Designing a minibinder for a xylose isomerase domain TIM barrel

The surface this binder covers is made of loops, short stretches of helix and a few strand residues, with aromatic side chains, histidines and glycines scattered across it. It belongs to a xylose isomerase domain TIM barrel protein from Ktedonobacteria.

Target sequence: MSMQVGLQLYTVRDQTAQDFKGTIRKVAQLGYQGVEFAGYGGLSAEELRGLLQETGLKVAGSHVGYHLLQADSAREIEYCRQIGCPYLIVPYMSREDLNDTERLLAFAKQMNEYGKRCHEAGITLAYHNHNHEFEKLNGSYLLDILAENTDPELVKLELDTYWVAFAGVDPKAYLQQHAGRVPLVHLKDMTAERTFAEVGDGTLDILGYYTTAKEVGAAWYIVENDAPTIPSLESAERSFGNLAKLTQR

Starting minibinder, 67 residues: MFKFASVDDLYLYAFYQITIMRSHGEPPEEFEELYDYLQSEDVEENEERFEEAKARYNRLYDRYKRR

Folding the sequences together gives this model.
Amino acid sequence: MSMQVGLQLYTVRDQTAQDFKGTIRKVAQLGYQGVEFAGYGGLSAEELRGLLQETGLKVAGSHVGYHLLQADSAREIEYCRQIGCPYLIVPYMSREDLNDTERLLAFAKQMNEYGKRCHEAGITLAYHNHNHEFEKLNGSYLLDILAENTDPELVKLELDTYWVAFAGVDPKAYLQQHAGRVPLVHLKDMTAERTFAEVGDGTLDILGYYTTAKEVGAAWYIVENDAPTIPSLESAERSFGNLAKLTQR
Amino acid sequence: MFKFASVDDLYLYAFYQITIMRSHGEPPEEFEELYDYLQSEDVEENEERFEEAKARYNRLYDRYKRR
Repeated sequence: MSMQVGLQLYTVRDQTAQDFKGTIRKVAQLGYQGVEFAGYGGLSAEELRGLLQETGLKVAGSHVGYHLLQADSAREIEYCRQIGCPYLIVPYMSREDLNDTERLLAFAKQMNEYGKRCHEAGITLAYHNHNHEFEKLNGSYLLDILAENTDPELVKLELDTYWVAFAGVDPKAYLQQHAGRVPLVHLKDMTAERTFAEVGDGTLDILGYYTTAKEVGAAWYIVENDAPTIPSLESAERSFGNLAKLTQR
Repeated sequence: MFKFASVDDLYLYAFYQITIMRSHGEPPEEFEELYDYLQSEDVEENEERFEEAKARYNRLYDRYKRR
């Protein structure tokens, strides 16, 4: 029912690098309901769980490098389980591995296996796109091939609407194409110069993306700015406020 | 200055940075070289090399921010 807005902590990486716990407390004070991790600041799961309990923040998800899953998926899944993280998200695969049919199909098979392991722990595996997943192999987008070769119950998508738009693809149409398979979306805005803008300050149809994502079943709306040109916590605050205004009406 | 608790954190940051730079037409080669270096098993199991990789990332990032 209510909108669940999270912050991808990469946005404020200059602050988490100095004071991970203090930055998380500030993010909670800005009004975000949750956070999406990109690294855990060196905290144990117990320490991080305590911080989440203190702040009242929910975990939207965690970006976990694919090679960490290859090295020890059980460890990564267990960390997520202990902090109450519902989505373990693979945020990339190299262009070279995706643009080769055998490698792409092998990656899809492995994602299904990790999806099973996540599922057994009560966690959902997802893949997060950038722009290169909209290159074509044999006439199909790489991401479409990945989606077609993975079980939609085991492997979900975190669609980054900025990167979809950057690739020249209509984010609303693409969300609709994957209805029921997109529990999280990234909401990032774009300047006329095709750089990052705070949500609401750019050219993208953020309200339309939000509305379409809700219609197709998204549970989390993740704010990010990959390279803020104002202080990063001010960027996060501004994007939250703009999004709240846009979606209240 | 980024402290990076693990090689994976450094991997994620390098990959995100390469993606940002490529999308904006900026030359990402030095970050790509670091990314390739991090795929070596020696970095993960060699504290001196990990410290060197962290320092290299921070130098590259500092130069990038000054542009």

Every structure and outcome here reflects a computed picture of the interface, with nothing measured in a laboratory. Each round makes changes to the parent, the best binder so far, and they are carried forward only if the result ranks above it.

What does I20K + S23W do in the binder's first helix? It is strongly disfavored by the calculation. In the parent, Ile20 rests against target Phe196 and Asp226, and Ser23 against target Trp163 and Phe166. The variant cannot be placed reliably, perhaps because this aromatic patch accommodates the added charge or bulk poorly.

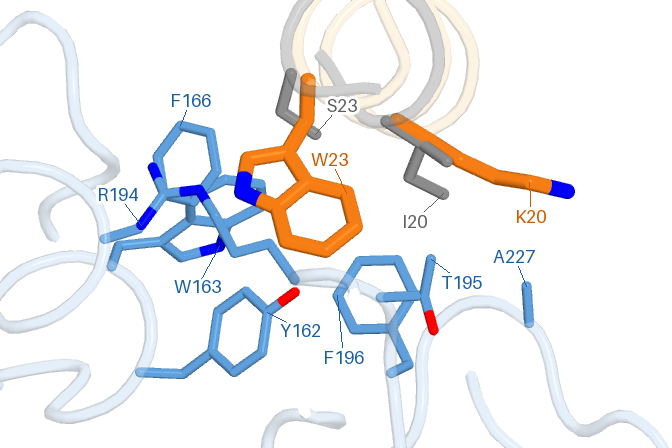
S23W and I20K, with old side chains in gray and new ones in orange, near target Trp163, Phe166 and Phe196 in blue. Dashes in these pictures mark polar contacts in a single prediction; a bond that most other predictions lack is treated as absent in the text.

How does S6D + D8N + E44L fare? It is expected to enhance affinity and becomes the parent. Binder Asn8 keeps the contact with target Leu68 and adds a hydrogen bond to the Gly65 backbone, plausibly because an amide can donate where aspartate cannot. Binder Asp6 has no steady partner and Leu44 only grazes target Ala71, though no change is tested alone.

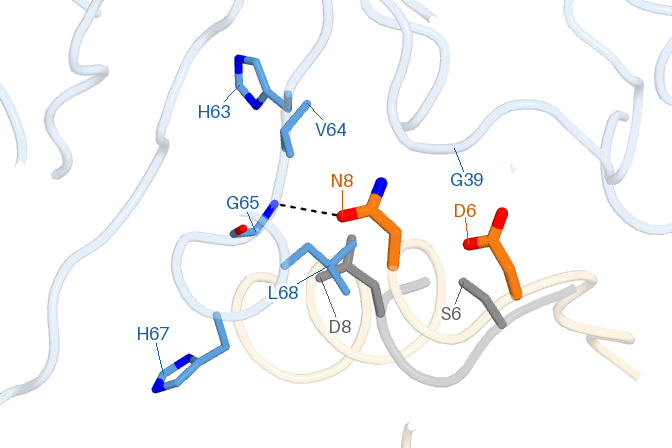
D8N and S6D near target Gly39, Gly65 and Leu68.

What follows from I20V + H24Y, toward the end of the first helix? The pair is predicted to diminish binding. Binder Tyr24 reaches further than histidine, hydrogen bonding to target Tyr162 and the Arg194 backbone, while the shorter Val20 loses target Asp226. Extra hydrogen bonds do not guarantee a better design.

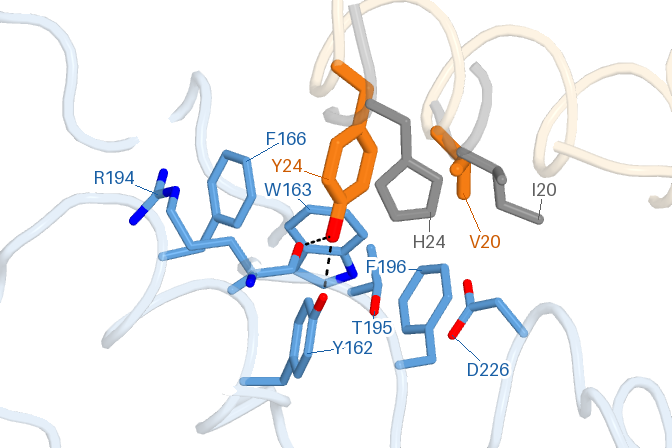
H24Y and I20V near target Tyr162, Arg194, Phe196 and Asp226.

How is N8Y + Y16F + S23T judged? The calculation strongly disfavors it. Binder Tyr8 gives up the bond to the target's Gly65 backbone, Phe16 lacks the hydroxyl that bonded to target His63, and Thr23 loses target Phe166. The missing polar anchors are a likely cause.

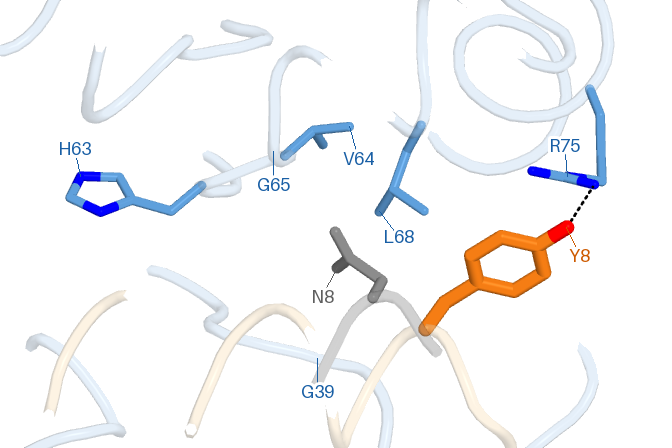
N8Y near target His63, Gly65 and Leu68.

What about K3G + Y13F + Y35F? This is expected to reduce affinity sharply. Binder Phe13 still lies against target Tyr10 and Arg13, and Phe35 against target Tyr92, while Gly3 loses only a faint touch on target Ala17. Contacts shift elsewhere, but none clearly explains so large a drop.

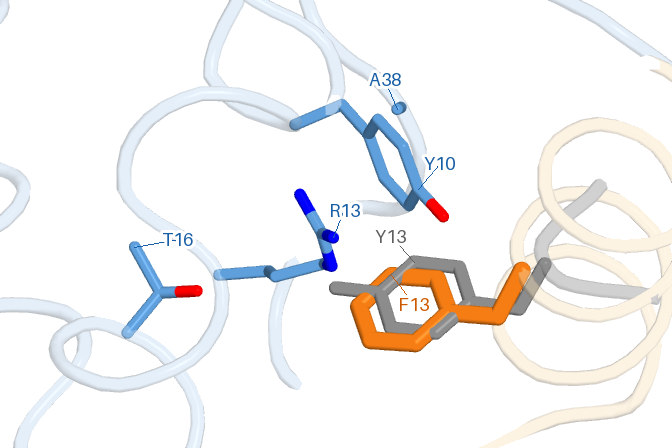
Y13F near target Tyr10 and Arg13.

Where does T19V + Q39N lead? It is predicted to boost binding, and both changes join the parent. Binder Val19 keeps threonine's contacts with target His130 and Trp163 and adds Tyr92. A methyl in place of a hydroxyl probably suits these rings. Binder residue 39 only brushes target His67 before and after, although its contribution cannot be excluded.

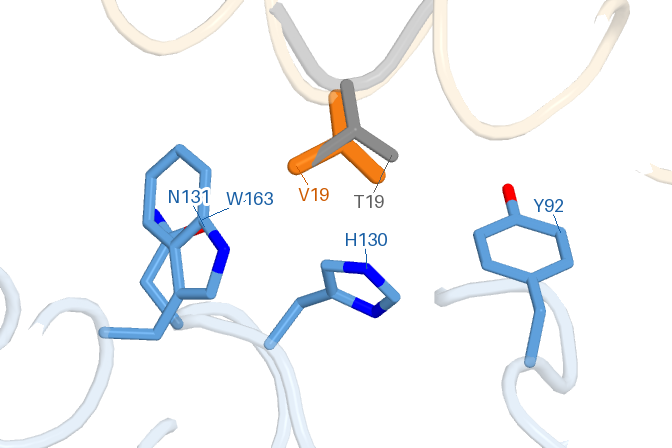
T19V near target Tyr92, His130 and Trp163.

What is the effect of D6I + Y35F? The calculation disfavors it. In this parent, the binder's loop residue Asp6 hydrogen bonds to the target's Tyr40 backbone. Isoleucine cannot, and lies against target Gly41 and Gly42 instead. Binder Phe35 also retains little contact with target Tyr92, so either loss may matter.

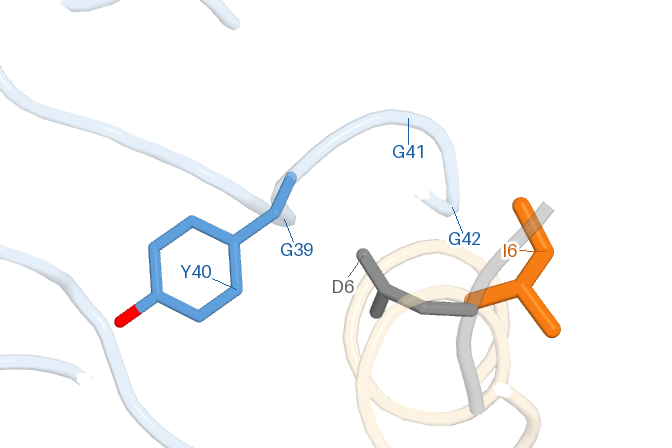
D6I near target Tyr40, Gly41 and Gly42.

How does L12N + E30G compare with the parent? It is expected to reduce affinity. Binder Leu12 nestles among target Ala38, His63 and Pro91, whereas asparagine bonds to the backbones of the first two and loses the proline. Those bonds may not repay the lost nonpolar packing. Binder residue 30 has no steady target contact, but glycine could loosen the second helix.

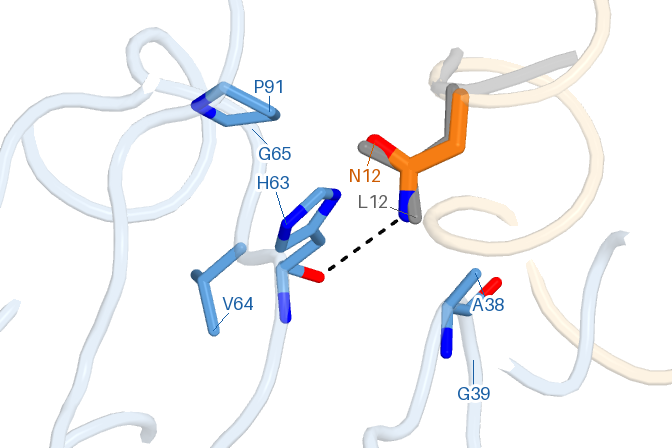
L12N near target Ala38, His63 and Pro91.

What comes of L10A + F15S + S23A? The set is predicted to diminish binding. Binder Phe15 spans target Pro91 and Tyr92, while serine reaches only Tyr92. Binder Ala23 keeps both aromatic partners and residue 10 has no steady target contact, making the lost ring the likeliest explanation.

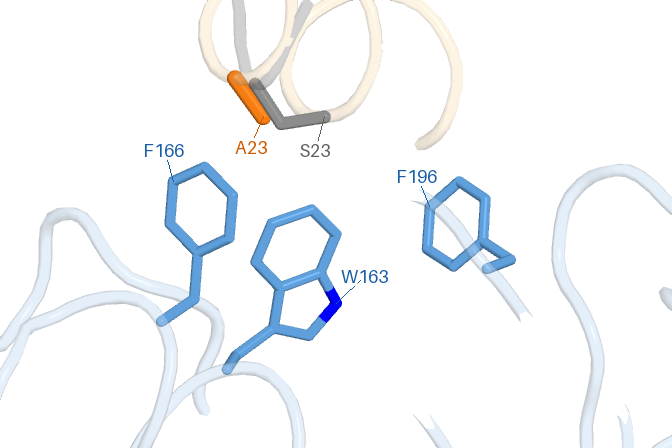
S23A near target Trp163 and Phe166.

How does the design respond to F2Y + Y11H? It is strongly disfavored by the calculation. Binder Tyr2 retains target Arg13 and Ala17, but His11 holds only target His67, where tyrosine also covered Leu68. The smaller ring may fit less well, and binder Asp6 and Val7 lose contacts too.

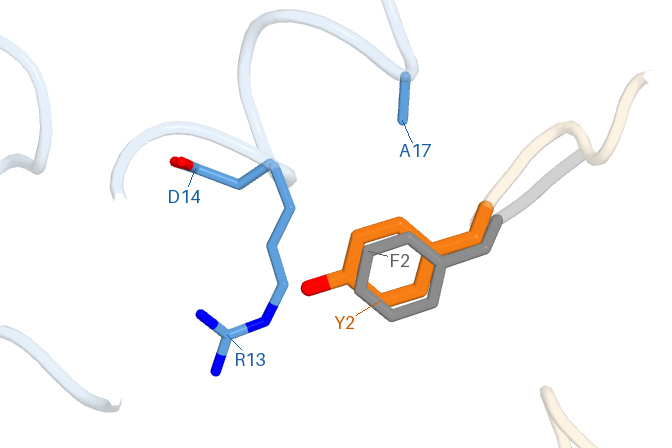
F2Y near target Arg13 and Ala17.

What happens with L12V + N39Q? Affinity is expected to fall. Binder Val12 keeps target Ala38 but no longer reaches His63 or Pro91, while Gln39 engages target His67 more closely than asparagine did. The result suggests that leucine's reach matters as well as its nonpolar character.

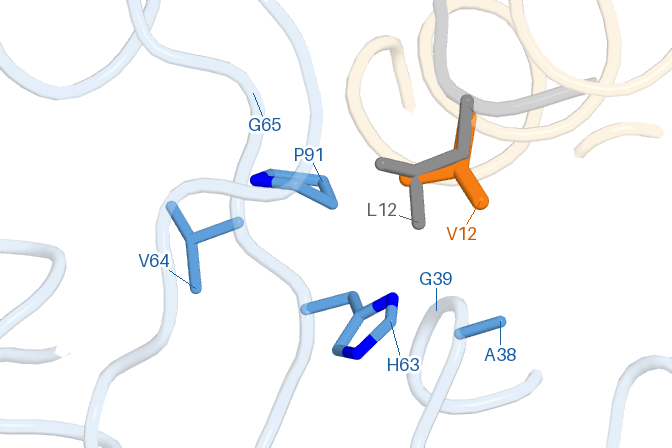
L12V near target Ala38, His63 and Pro91.

Where does L12N + Y16R + I20M stand? Predicted binding is about the same, so the parent stays. Binder Arg16 preserves tyrosine's contact with target Tyr10 and bond to His63, and adds a salt bridge to Glu224. This may offset Asn12 losing target Pro91 and Met20 losing target Asp226.

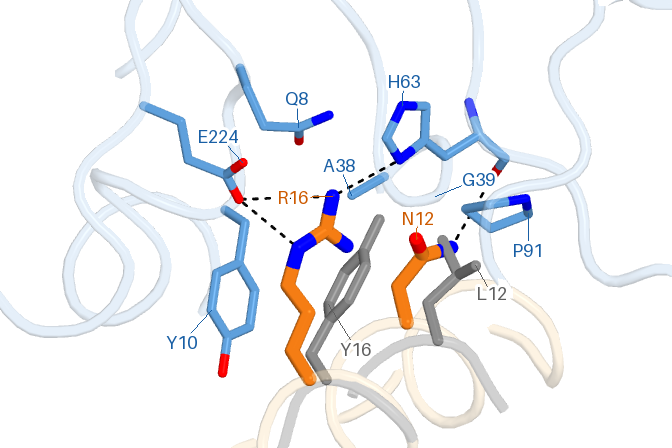
L12N and Y16R near target Tyr10, Ala38, His63 and Glu224.

What does Y13Q + Y35I bring? It is predicted to diminish binding greatly. Binder Gln13 loses target Arg13 and scarcely reaches Tyr10, while Ile35, in the second helix, loses target Tyr92. Two aromatic contacts disappear together, and their shares of the cost cannot be separated.

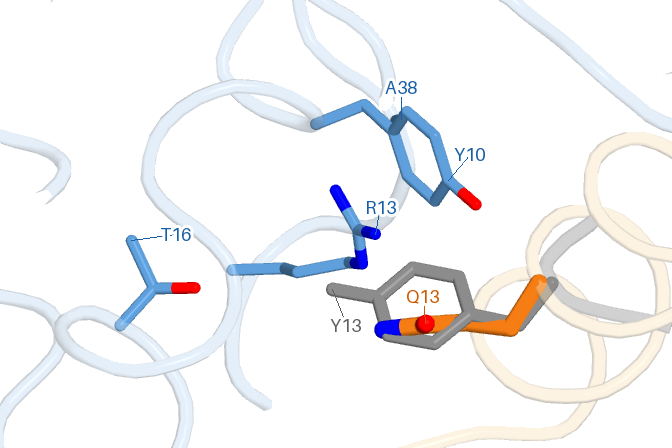
Y13Q near target Tyr10 and Arg13.

How does A5L + Y16P + I20Q turn out? The calculation disfavors it. Binder Leu5 adds contact with target Gly42, but Pro16 loses the bond to target His63 and Gln20 loses target Asp226. Proline, lacking a backbone NH, may also strain the first helix.

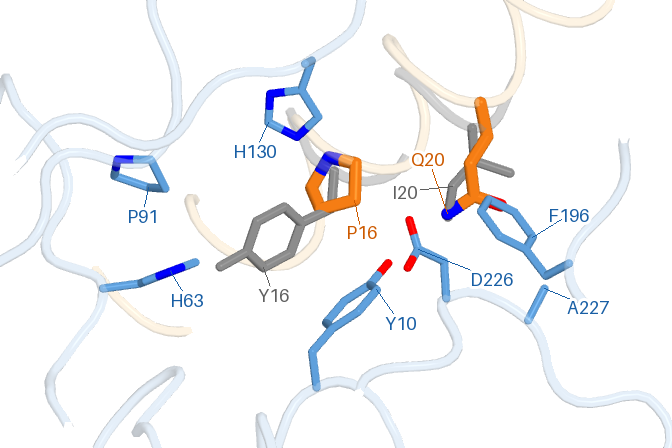
I20Q and Y16P near target Tyr10, His63, Phe196 and Asp226.

What is the verdict on V7L + Y13A? It is expected to reduce affinity. Binder Leu7 meets target Leu68 as valine did, but Ala13 loses target Arg13 and only skims Tyr10. A methyl group probably cannot stand in for tyrosine's broad face.

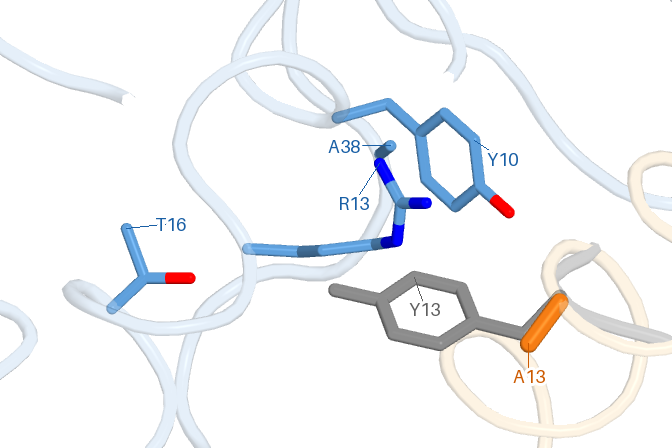
Y13A near target Tyr10 and Arg13.

How does L12N + Y16R + S23A fare? The calculation rates it roughly level with the parent, which is retained. Binder Arg16 again pairs with target Glu224, Asn12 again loses target Pro91, and Ala23 keeps serine's partners. Compensation by the salt bridge remains plausible, though Y16R is not isolated.

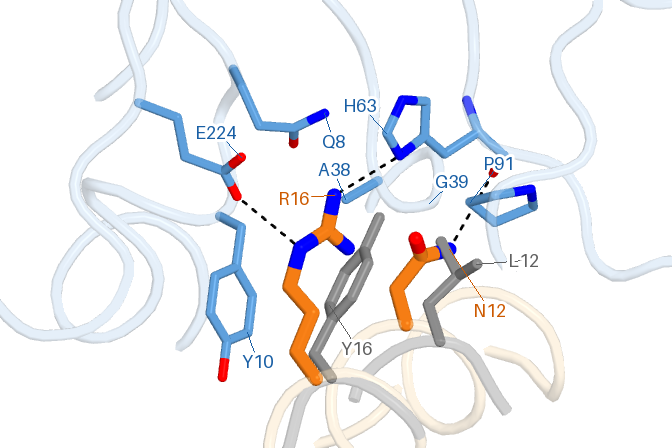
L12N and Y16R near target Ala38, His63, Pro91 and Glu224.

What results from D6E + Y13K? Binding is predicted to diminish steeply. Binder Glu6 keeps aspartate's charge but loses its bond to the target's Tyr40 backbone. Binder Lys13 hardly meets target Tyr10 and loses Arg13, whose positive charge may repel it.

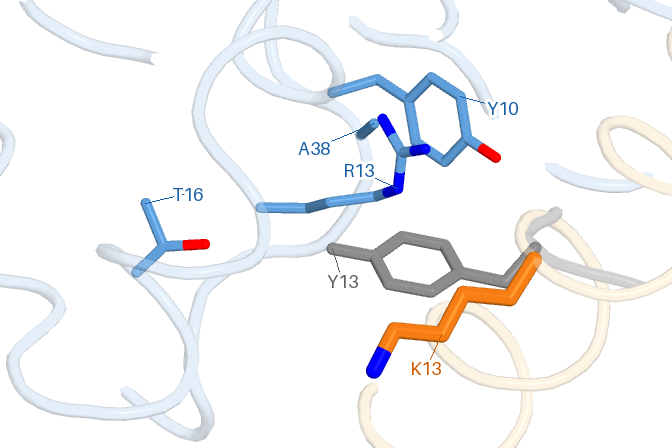
Y13K near target Tyr10 and Arg13.

What does N8A + Y11N + S23Y do? It is strongly disfavored by the calculation, which finds no dependable arrangement of the complex. The changes remove the binder amide that bonds to the backbone of target His63 and Gly65, and the ring covering His67 and Leu68, while adding bulk beside target Trp163. Any of these could contribute.

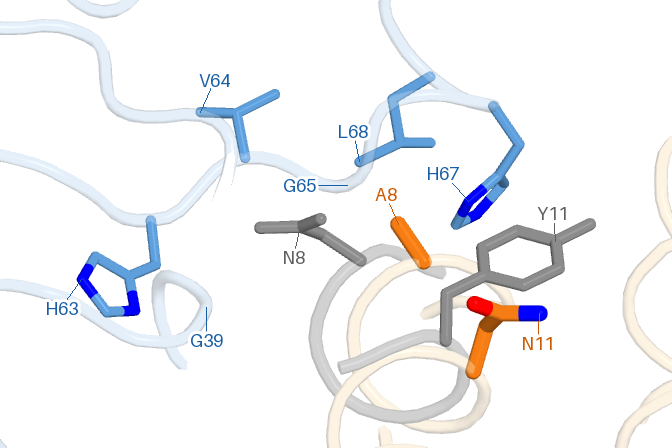
N8A and Y11N near target His63, Gly65, His67 and Leu68.

The best design overall carries S6D + D8N + T19V + Q39N + E44L. It is favored over the start, and its interface is predicted with confidence.

Final sequence: MFKFADVNDLYLYAFYQIVIMRSHGEPPEEFEELYDYLNSEDVLENEERFEEAKARYNRLYDRYKRR

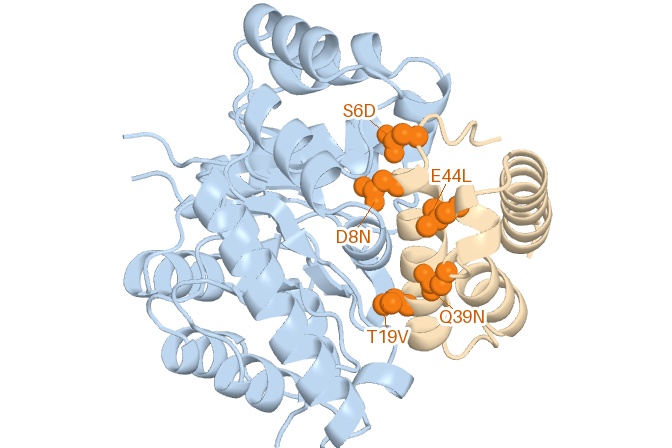
The final complex, with the target in pale blue, the binder in pale orange and side chains that differ from the start as orange spheres.

The predictions favor a binder whose first helix carries most of the interface, although the preference at each position is inferred from combined changes. They favor aromatic rings at binder positions 11, 13 and 15, facing target His67 and Leu68, Tyr10 and Arg13, and Pro91 and Tyr92 respectively, with binder Tyr35 also covering target Tyr92. Aliphatic side chains fit nearby: binder Leu12 against target Ala38, His63 and Pro91, Val19 among target Tyr92, His130 and Trp163, and Ile20 on target Phe196.

The favored polar groups have specific partners. Binder Asp6 and Asn8 bond to the target's backbone, and Tyr16 to target His63. Arginine is a possible alternative at binder position 16, seen only alongside Asn12. Binder position 23 appears best kept small, as serine or perhaps alanine. The predictions argue against bulky rings there, against replacing the binder's tyrosines at 11, 13 and 35, against shortening Leu12 or Phe15, and against giving up the hydrogen bonds at 6, 8 and 16.